# An antibody Fv against an EthD domain-containing protein

The starting design is an antibody Fv that sits across several helices and adjoining loops of its target, an EthD domain-containing protein from Sphingobium sp. SA916. All structures and binding outcomes here are computed predictions, with no experiment behind them.

Target: MYVSLAFLKRNPNLTQQEFMDYWINVHAPMCRRILQPFGCRRYTATFPVASSAQATEGLGLDAVVQLAFDTKEQMEEALASPDFGVEERRKSSAHVFDLTAMRDMVGREHDALL

Starting design: VH: DVQLQESGPGLVKPSQSLSLTCSVTGYSSSKGGGENWIRQFPGNKLEWMGYILKSGTIHYNPSLKNRVSITRDTSKNQFFLKLNSVTAEDTARYYCTRGFRYFDYWGQGTLVTVSA VL: DIVMTQSQKFMSTSVGDRVSITCKASQNVYSFFAWYQQKPGQSPKLLIYSASNRQTGVPDRFTGSGSGTDFTLTINNMKSEDLADYFCQQGFFLPWTFGAGTKLELK

Computed backbone of the complex, before any changes:
């Protein structure tokens, strides 16, 4: 599958729990509907396990968000969409993330267990 | 400028398949990159039937219960609707459109009557 | 499916009037919302997209407003050529859905 990864820090005004709750209950439900028409197969967030001091210190991230698509063309079409510029989504992103710290990568996913 | 034109039989018997062709001429800076079919029933109700995107991504309205297929032939600038197992309730004016989320180009529409 | 409700099926108006047509979505569609005009014997024509953006060639007397669930199309200085059916449409939840229409008539 083709994947887009976003490496995210929370807005410094949020606690880690507030960040997770907002992403799960407010941000993701809206963005899911923006993504669905493009054939997005997975839309997930991975949050650090708080009990691992080594993992927290080593990465400095609050989430990794993944989008997955069957083809490169689907992924490129979705990522190029102006729909992510809708004002409500922009406000939601500024509320939940530190946009200055965002990094991203696109790639091909290999599943070694299949 | 973009023009769309529907073609196909205007009369279809119940239980048969409805097949329509949309011919596209001209090109535009489309606000969305989708090729859609929309129908308008007697009484003016509009129903989006489905699309195919530039990427090949397809979505159909679940109300059509898997009776619908949308395909295209980019070499001929055409896209197609097939609706299987039609009944009188499928009598409508069928439009081909272009757009994504919003439909900025519409054909003239073709009336399809399903009658014994 | 998201139900788009245009509570008035008919509206009587006069040339020169300010007319407001309303539409309510059954769930939050944000600003993924459009208005269409359809004159007798013609295809629908996109007027407003993304709730408030006029399509190219649409006169500035047409104004879209609202977000979320409540949307309004306003026609300032109504003209005889504006007598038509007006449909709302949401573009957020698949399947995309239309309102039943509002017919604008002369008094």
């Amino acid at each position: 599958m083709y994947v887009s990864l976003a490496f995210l820090k929370r807005n410094p005004n949020l606690t880690q729990q507030e960040f997770m709750d907002y992403w799960i209950n407010v941000h993701a439900p809206m963005c899911r509907r923006i993504l669905q028409p493009f054939g997005c197969r997975r839309y997930t967030a991975t949050f650090p396990v708080a009990s691992s001091a080594q993992a927290t210190e080593g990465l400095g991230l609050d989430a990794v968000v993944q989008l997955a698509f069957d083809t490169k063309e689907q992924m490129e079409e979705a990522l190029a969409s102006p729909d992510f510029g809708v004002e409500e989504r922009r406000k939601s992103s500024a509320h939940v993330f530190d946009l200055t710290a965002m990094r991203d990568m696109v790639g091909r996913e290999h599943d070694a267990l299949l | 400028d973009v023009q769309l034109q529907e073609s196909g039989p205007g009369l279809v018997k119940p239980s048969q398949s409805l097949s329509l062709t949309c011919s596209v001429t001209g090109y535009s800076s489309s606000k969305g990159g989708g090729e859609n079919w929309i129908r308008q029933f007697p009484g003016n109700k509009l129903e989006w039937m489905g699309y195919i995107l530039k990427s090949g991504t397809i979505h159909y309205n679940p109300s059509l219960k898997n009776r619908v297929s949308i395909t295209r032939d980019t070499s001929k600038n055409q896209f197609f609707l097939k609706l299987n197992s039609v009944t009188a309730e499928d009598t409508a004016r069928y439009y081909c459109t272009r757009g994504f989320r919003y439909f900025d180009y519409w054909g003239q529409g073709t009336l399809v009557t399903v009658s014994a | 499916d998201i139900v788009m409700t245009q509570s008035q099926k008919f509206m009587s108006t006069s040339v020169g009037d300010r007319v407001s047509i309303t539409c309510k979505a059954s769930q939050n569609v944000y600003s993924f919302f459009a208005w269409y005009q359809q004159k007798p014997g013609q295809s629908p024509k996109l007027l407003i997209y993304s709730a408030s953006n006029r399509q190219t060639g649409v006169p500035d007397r047409f104004t879209g407003s609202g977000s979320g669930t409540d949307f309004t199309l306003t026609i300032n200085n109504m003209k005889s050529e504006d007598l038509a059916d007006y449909f709302c449409q949401q573009g957020f939840f698949l399947p995309w859905t239309f309102g039943a229409g509002t017919k604008l008539e002369l008094k």

Numbering runs sequentially along each chain. Antibody residues are marked heavy or light, and all others belong to the target.

Target Pro37 lies at the center, surrounded by heavy Tyr51, heavy His59, heavy Phe100, light Leu94 and light Trp96. On one side, heavy Ser55 and heavy Thr57 hydrogen-bond to Glu77 and Gln74, respectively. On the other, heavy Arg101 forms a salt bridge with Asp83, while light-chain aromatics cover Met30, Arg33, Ile34 and Val86.

## CDR-H2 and the surrounding loops

The first mutant has tyrosine in place of heavy Leu53. Per the model, this probably impairs recognition of the target. The leucine rests against Glu77, which the tyrosine only grazes. The light chain gains contacts with Arg33 and Gln36, but heavy Tyr51 loses its packing on Pro37, heavy Thr57 leaves Phe38, and heavy His59 loses its bond to the Gln36 backbone. In this setting the ring seems to unsettle CDR-H2, and the starting design remains the baseline.

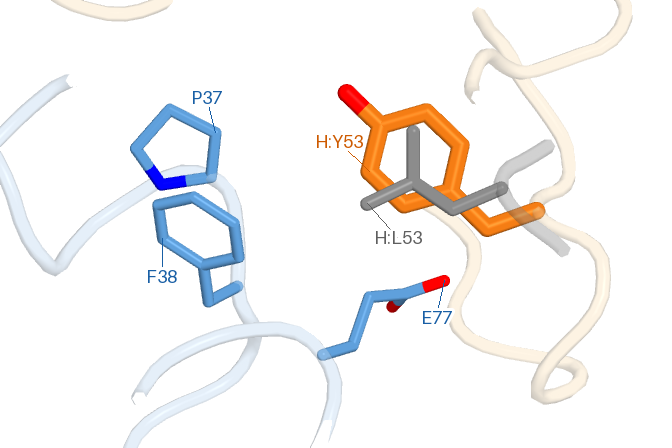
Tyrosine in place of heavy Leu53 near Pro37, Phe38 and Glu77, with the old side chain gray, the new one orange and target residues blue. These views use one predicted model apiece and draw its polar contacts as dashes; some don't hold up in repeat predictions, and the text doesn't count them.

The next mutant combines asparagine in place of heavy Leu53, tyrosine in place of heavy Thr57, methionine in place of heavy Arg101 and asparagine in place of light Ser31. The predicted effect on binding is strongly unfavorable. No reliable pose emerges, so the new contacts are unknown. Methionine cannot keep the salt bridge to Asp83, a plausible cost, but no substitution is isolated and none is kept.

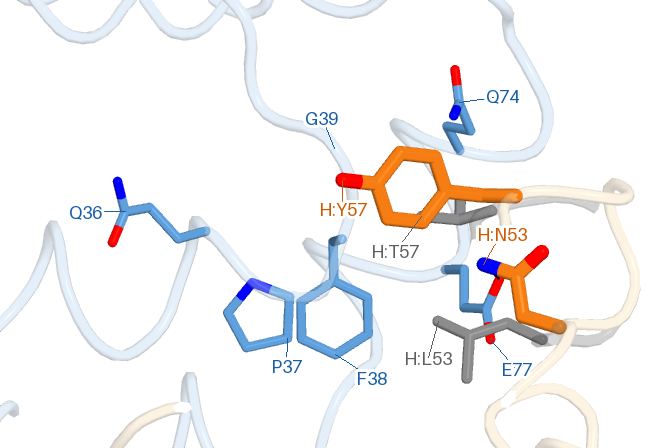
Tyrosine in place of heavy Thr57 and asparagine in place of heavy Leu53, near target Phe38, Gln74 and Glu77.

Another mutant has alanine in place of heavy Thr57, isoleucine in place of heavy Arg101, tyrosine in place of light Phe92 and valine in place of light Phe93. As I read the prediction, this is a large loss for binding. The antibody cannot be placed with confidence. The set removes the side chains that bond to Gln74 and Asp83 and alters both rings lying against Arg33, any of which could matter. The baseline stands.

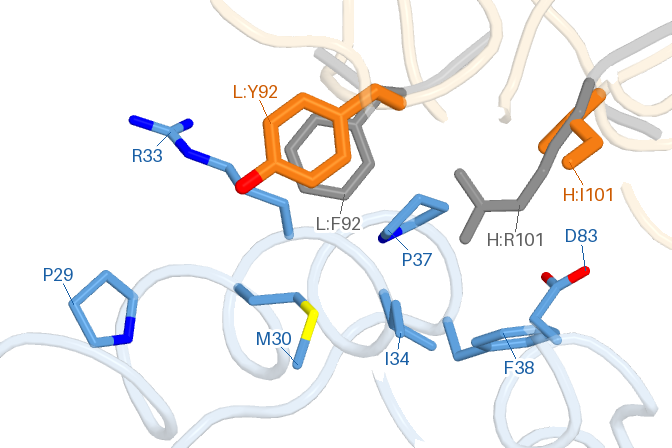
Isoleucine in place of heavy Arg101 and tyrosine in place of light Phe92, laid onto the earlier design's pose near target Met30, Arg33, Ile34 and Asp83.

## Around target Asp83 and Phe38

Here histidine in place of heavy Phe100, in CDR-H3, raises predicted binding. Like the phenylalanine, it lies against Pro37 and Phe38, and it adds a hydrogen bond to Asp83. Neighboring heavy Arg101 also gains a bond to the Arg33 backbone. A polar ring appears to suit this boundary between a nonpolar patch and a carboxylate. This mutant becomes the baseline.

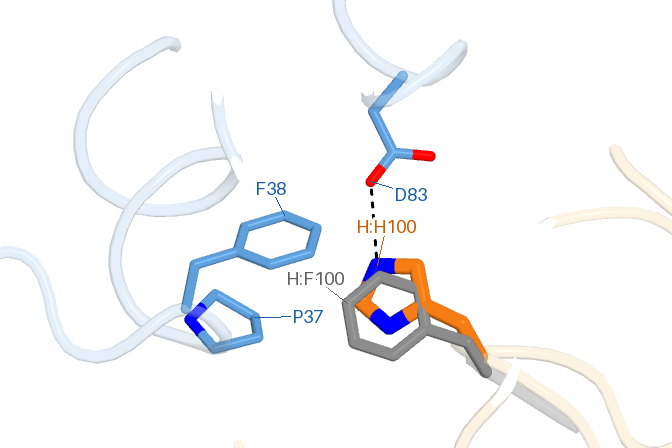
Histidine in place of heavy Phe100, with target Pro37, Phe38 and Asp83.

Under evaluation next is arginine in place of light Phe32, in CDR-L1, and the result is modelled as a far looser binder than the baseline. The phenylalanine covers Ile34, Asp83 and Val86, whereas the mutant has no dependable pose. Although Asp83 offers a possible charge partner, the site seems to need a flat, nonpolar face more. The phenylalanine stays.

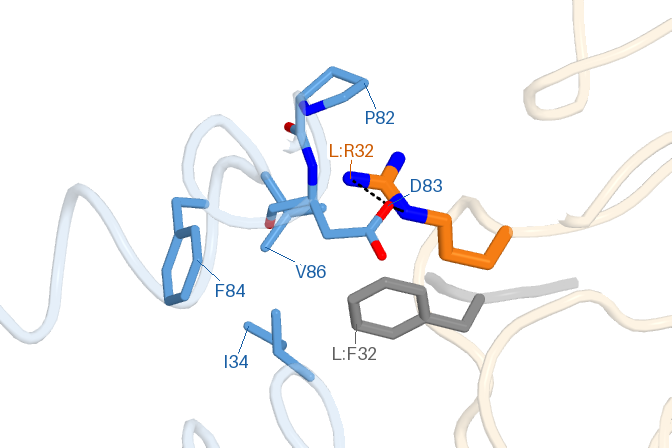
Arginine in place of light Phe32, near target Ile34, Asp83 and Val86.

Tyrosine in place of heavy Leu53 returns, now alongside heavy His100. This mutant is expected to bind more tightly than the baseline. Leucine here touches Phe38 and Glu77; tyrosine keeps both and also reaches Pro37, though light Trp96 loses contact with that proline. The same substitution did worse alongside heavy Phe100, so its value depends on heavy position 100, perhaps because both residues share the Pro37 and Phe38 surface. The tyrosine is carried forward.

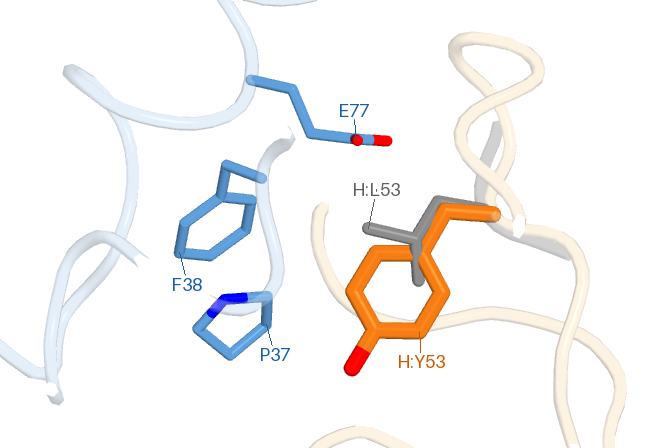
Tyrosine in place of heavy Leu53, with target Pro37, Phe38 and Glu77.

Per the model, asparagine in place of heavy Arg101 severely impairs recognition. Arginine lies against Asp83, pairs with its charge and bonds to the backbones of Arg33 and Ile34. Asparagine offers only a hydrogen bond to Asp83. Elsewhere, light Phe92 gains Met30 and heavy Ser55 loses its backbone bond to Glu77. Both reach and positive charge probably matter, and the arginine is retained.

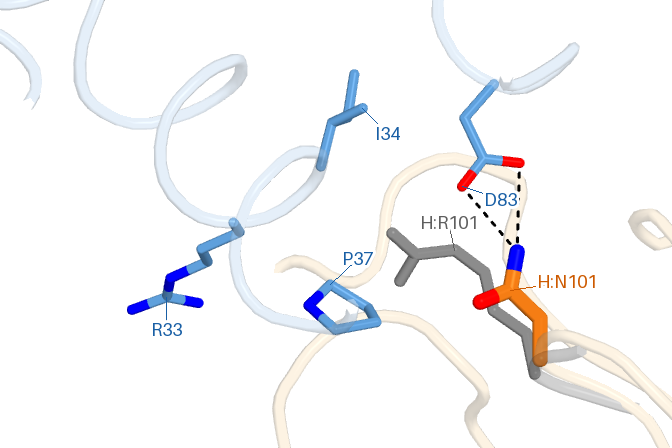
Asparagine in place of heavy Arg101, near target Arg33, Ile34 and Asp83.

## Both sides of target Pro37

This mutant carries serine in place of heavy Lys31, glycine in place of heavy Tyr53, and phenylalanine in place of both light Tyr30 and light Leu94. The computed call on binding is strongly unfavorable. Glycine removes the ring spanning Pro37, Phe38 and Glu77, while the light substitutions alter residues facing Met30, Glu88 and Gln36. Heavy Lys31 has no steady contact to lose. Without a trustworthy pose the cause stays open, and the set is dropped.

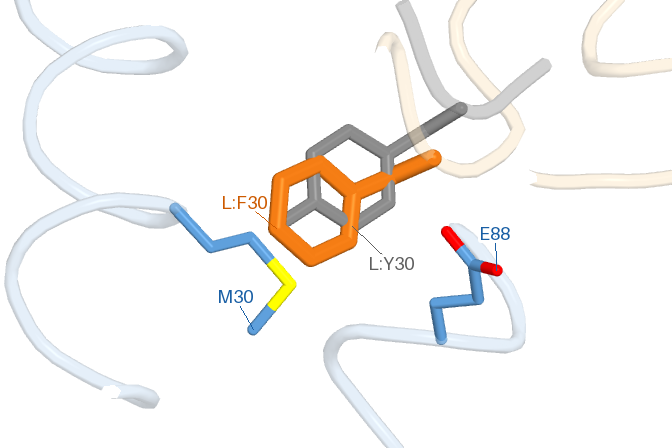
Phenylalanine in place of light Tyr30, with target Met30 and Glu88.

The way I read the model, tryptophan in place of heavy Tyr53 is a loss for binding. It touches the same Pro37, Phe38 and Glu77, and light Trp96 regains Pro37. However, heavy His100 loses its Pro37 contact and its bond to Asp83, and heavy Arg101 releases the Arg33 backbone. The larger ring may crowd CDR-H3, so the baseline keeps tyrosine.

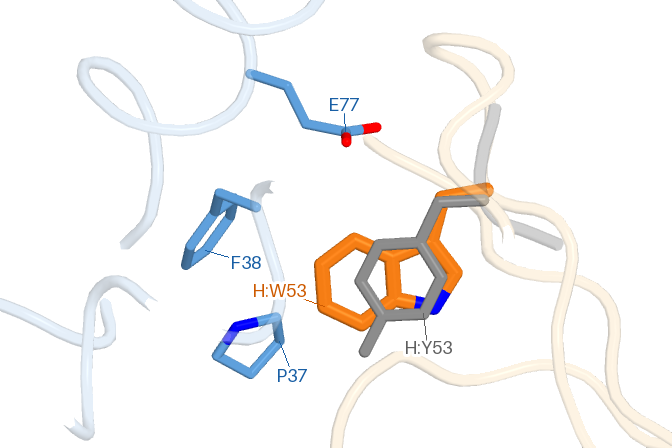
Tryptophan in place of heavy Tyr53, with target Pro37, Phe38 and Glu77.

Here arginine in place of light Leu94, in CDR-L3, sharply lowers predicted binding. It preserves the leucine's contact with Gln36 and adds hydrogen bonds to that residue, while heavy Ser55 loses its packing and backbone bond with Glu77. The local contacts do not explain so large a drop. The cost may come from partly burying a charge or from the disturbance across the interface. Leucine stays.

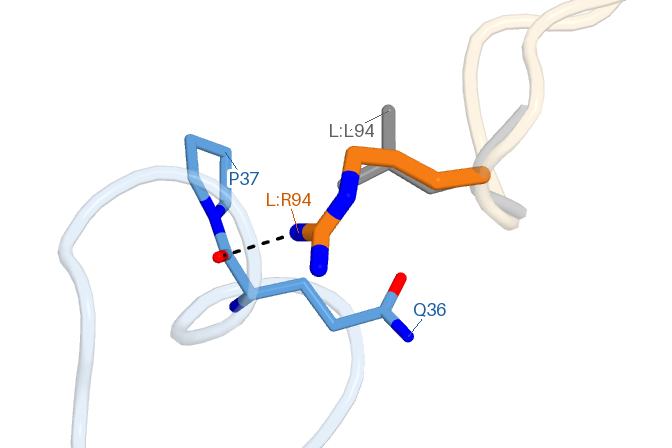
Arginine in place of light Leu94, with target Gln36 and Pro37.

Next come phenylalanine in place of heavy Tyr53, histidine in place of light Phe32, tyrosine in place of light Phe92 and glutamine in place of light Leu94. The result is predicted to be a much looser binder than the baseline, and its placement is uncertain. The light substitutions all add polarity where nonpolar side chains meet Asp83, Val86, Arg33 and Gln36. That may be costly, but it cannot be separated from losing the heavy Tyr53 hydroxyl. None is adopted.

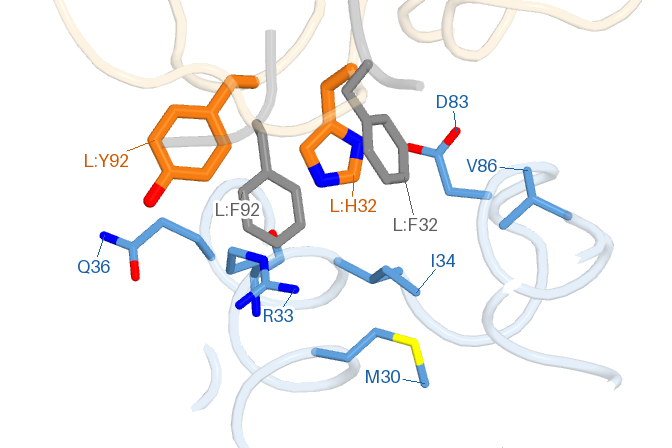
Histidine in place of light Phe32 and tyrosine in place of light Phe92, near target Arg33, Asp83 and Val86.

## The flanks at target Glu77 and Met30

This mutant has leucine in place of heavy Tyr53, proline in place of heavy Thr57, asparagine in place of light Tyr30 and leucine in place of light Phe92. Taken as a whole, it is expected to bind far less tightly than the baseline. Heavy Leu53 gives up Pro37. Heavy Pro57 touches Phe38, Gly39 and Gln74 but lacks the threonine's hydrogen bond, and the heavy Lys54 backbone lets go of Glu77. Light Asn30 keeps Glu88 but loses Met30, while light Leu92 still meets Arg33. These scattered losses may add up, and the baseline is unchanged.

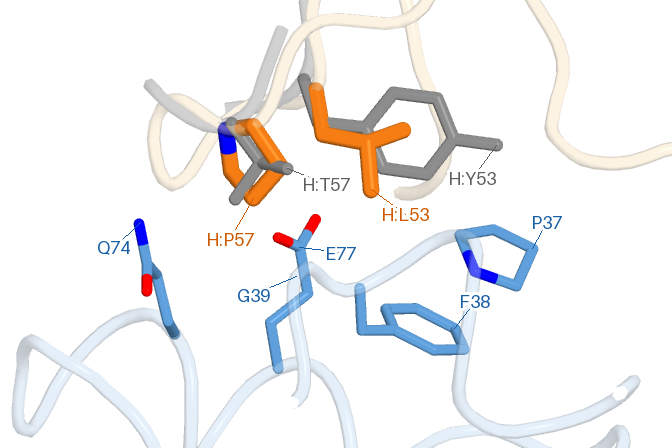
Proline in place of heavy Thr57 and leucine in place of heavy Tyr53, near target Pro37, Phe38, Gln74 and Glu77.

Per the model, glycine in place of heavy Ser55 probably impairs recognition. Serine fits against Glu73, Gln74 and Glu77, bonding to Glu77 through both backbone and hydroxyl. Glycine retains only the backbone bond. Heavy Thr57 picks up Pro37 and Gly39, and light Phe92 picks up Met30, but these apparently cannot make up for the small polar side chain. Serine is kept.

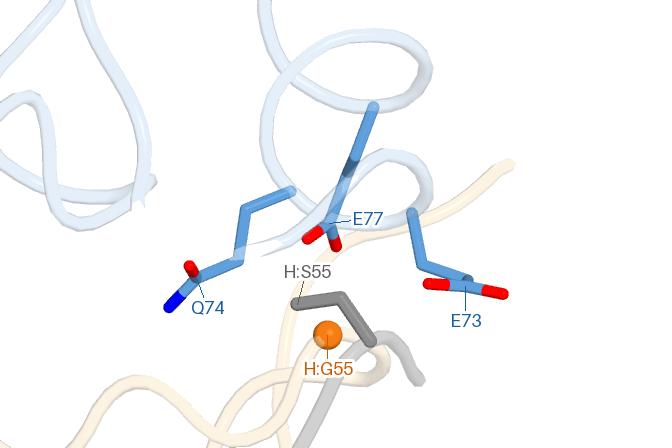
Glycine in place of heavy Ser55, with target Glu73, Gln74 and Glu77.

Phenylalanine in place of heavy Gly32, asparagine in place of heavy His59, isoleucine in place of light Tyr30 and methionine in place of light Leu94 are evaluated together, and the computed call on binding is favorable. Where glycine makes no lasting contact, heavy Phe32 extends CDR-H1 onto Glu77, Ser81 and Pro82. Light Met94 keeps Gln36 and adds Pro37, light Ile30 preserves contact with Met30 and Glu88, and heavy Asn59 only brushes Gln36 and Pro37. Heavy Tyr53 loses Pro37, and light Ser31 loses a backbone bond to Glu88. The added packing is a plausible source of the gain, though no single substitution can be credited. All four enter the baseline.

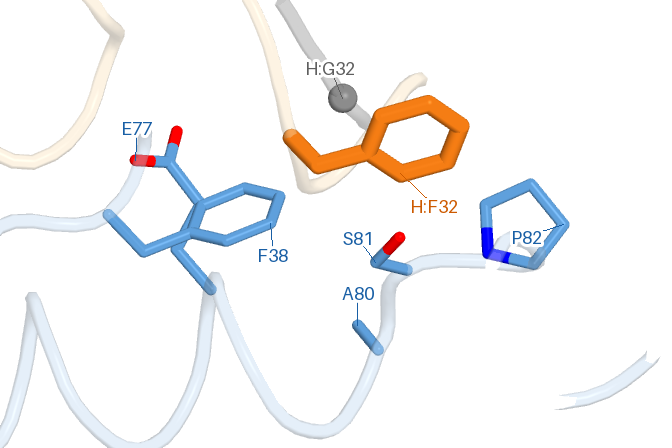
Phenylalanine in place of heavy Gly32, near target Glu77, Ser81 and Pro82.

Another mutant has leucine in place of both heavy Tyr51 and heavy Ser55, valine in place of heavy Tyr53 and glutamine in place of light Phe92. I see the prediction as a large loss for binding. No convincing pose is found. The leucines cannot supply the hydroxyl bonds to the Pro37 backbone and Glu77, and the rings covering Phe38, Met30 and Arg33 from the other two positions are gone. Any of these could contribute, and the set is discarded.

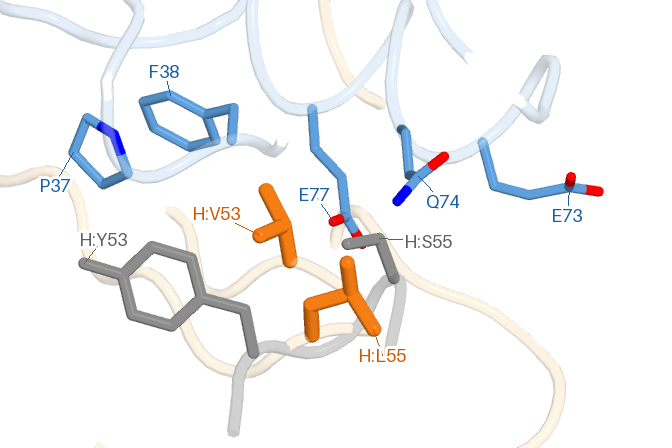
Leucine in place of heavy Ser55 and valine in place of heavy Tyr53, near target Phe38, Glu73, Gln74 and Glu77.

## The whole interface

The best design carries Phe32, Tyr53, Asn59 and His100 in the heavy chain, with Ile30 and Met94 in the light chain. Its interface is confidently modelled, and it is predicted to bind far better than the start.

Final design: VH: DVQLQESGPGLVKPSQSLSLTCSVTGYSSSKFGGENWIRQFPGNKLEWMGYIYKSGTINYNPSLKNRVSITRDTSKNQFFLKLNSVTAEDTARYYCTRGHRYFDYWGQGTLVTVSA VL: DIVMTQSQKFMSTSVGDRVSITCKASQNVISFFAWYQQKPGQSPKLLIYSASNRQTGVPDRFTGSGSGTDFTLTINNMKSEDLADYFCQQGFFMPWTFGAGTKLELK

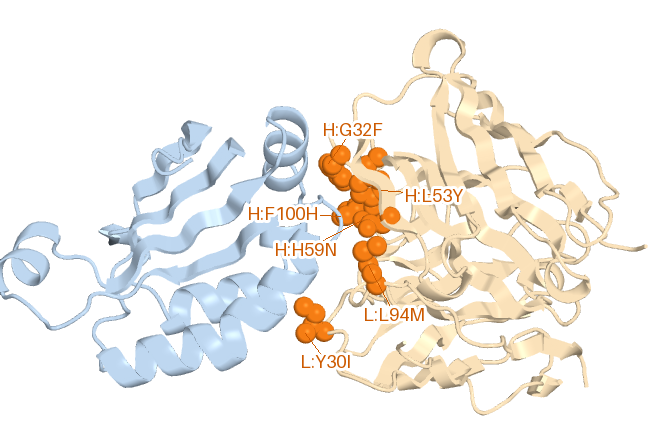
The final complex, with the target pale blue, the binder pale orange and side chains that differ from the start as orange spheres.

The predictions favor rings around target Pro37 and Phe38, supplied by heavy Tyr51, heavy Tyr53, heavy His100 and light Trp96. Tyrosine at heavy 53 helps only once heavy His100 is present. Asp83 is best served by that polar histidine and the long, positive heavy Arg101, with nonpolar light Phe32 alongside. Glu77 favors the small hydroxyl side chain of heavy Ser55.

With support only from combined substitutions, the predictions also favor an aromatic at heavy 32, threonine at heavy 57 to bond with Gln74, and nonpolar side chains at light 30, 92 and 94. They disfavor shorter, neutral replacements for heavy Arg101, glycine at heavy 55, tryptophan at heavy 53, and arginine at light 32 or 94.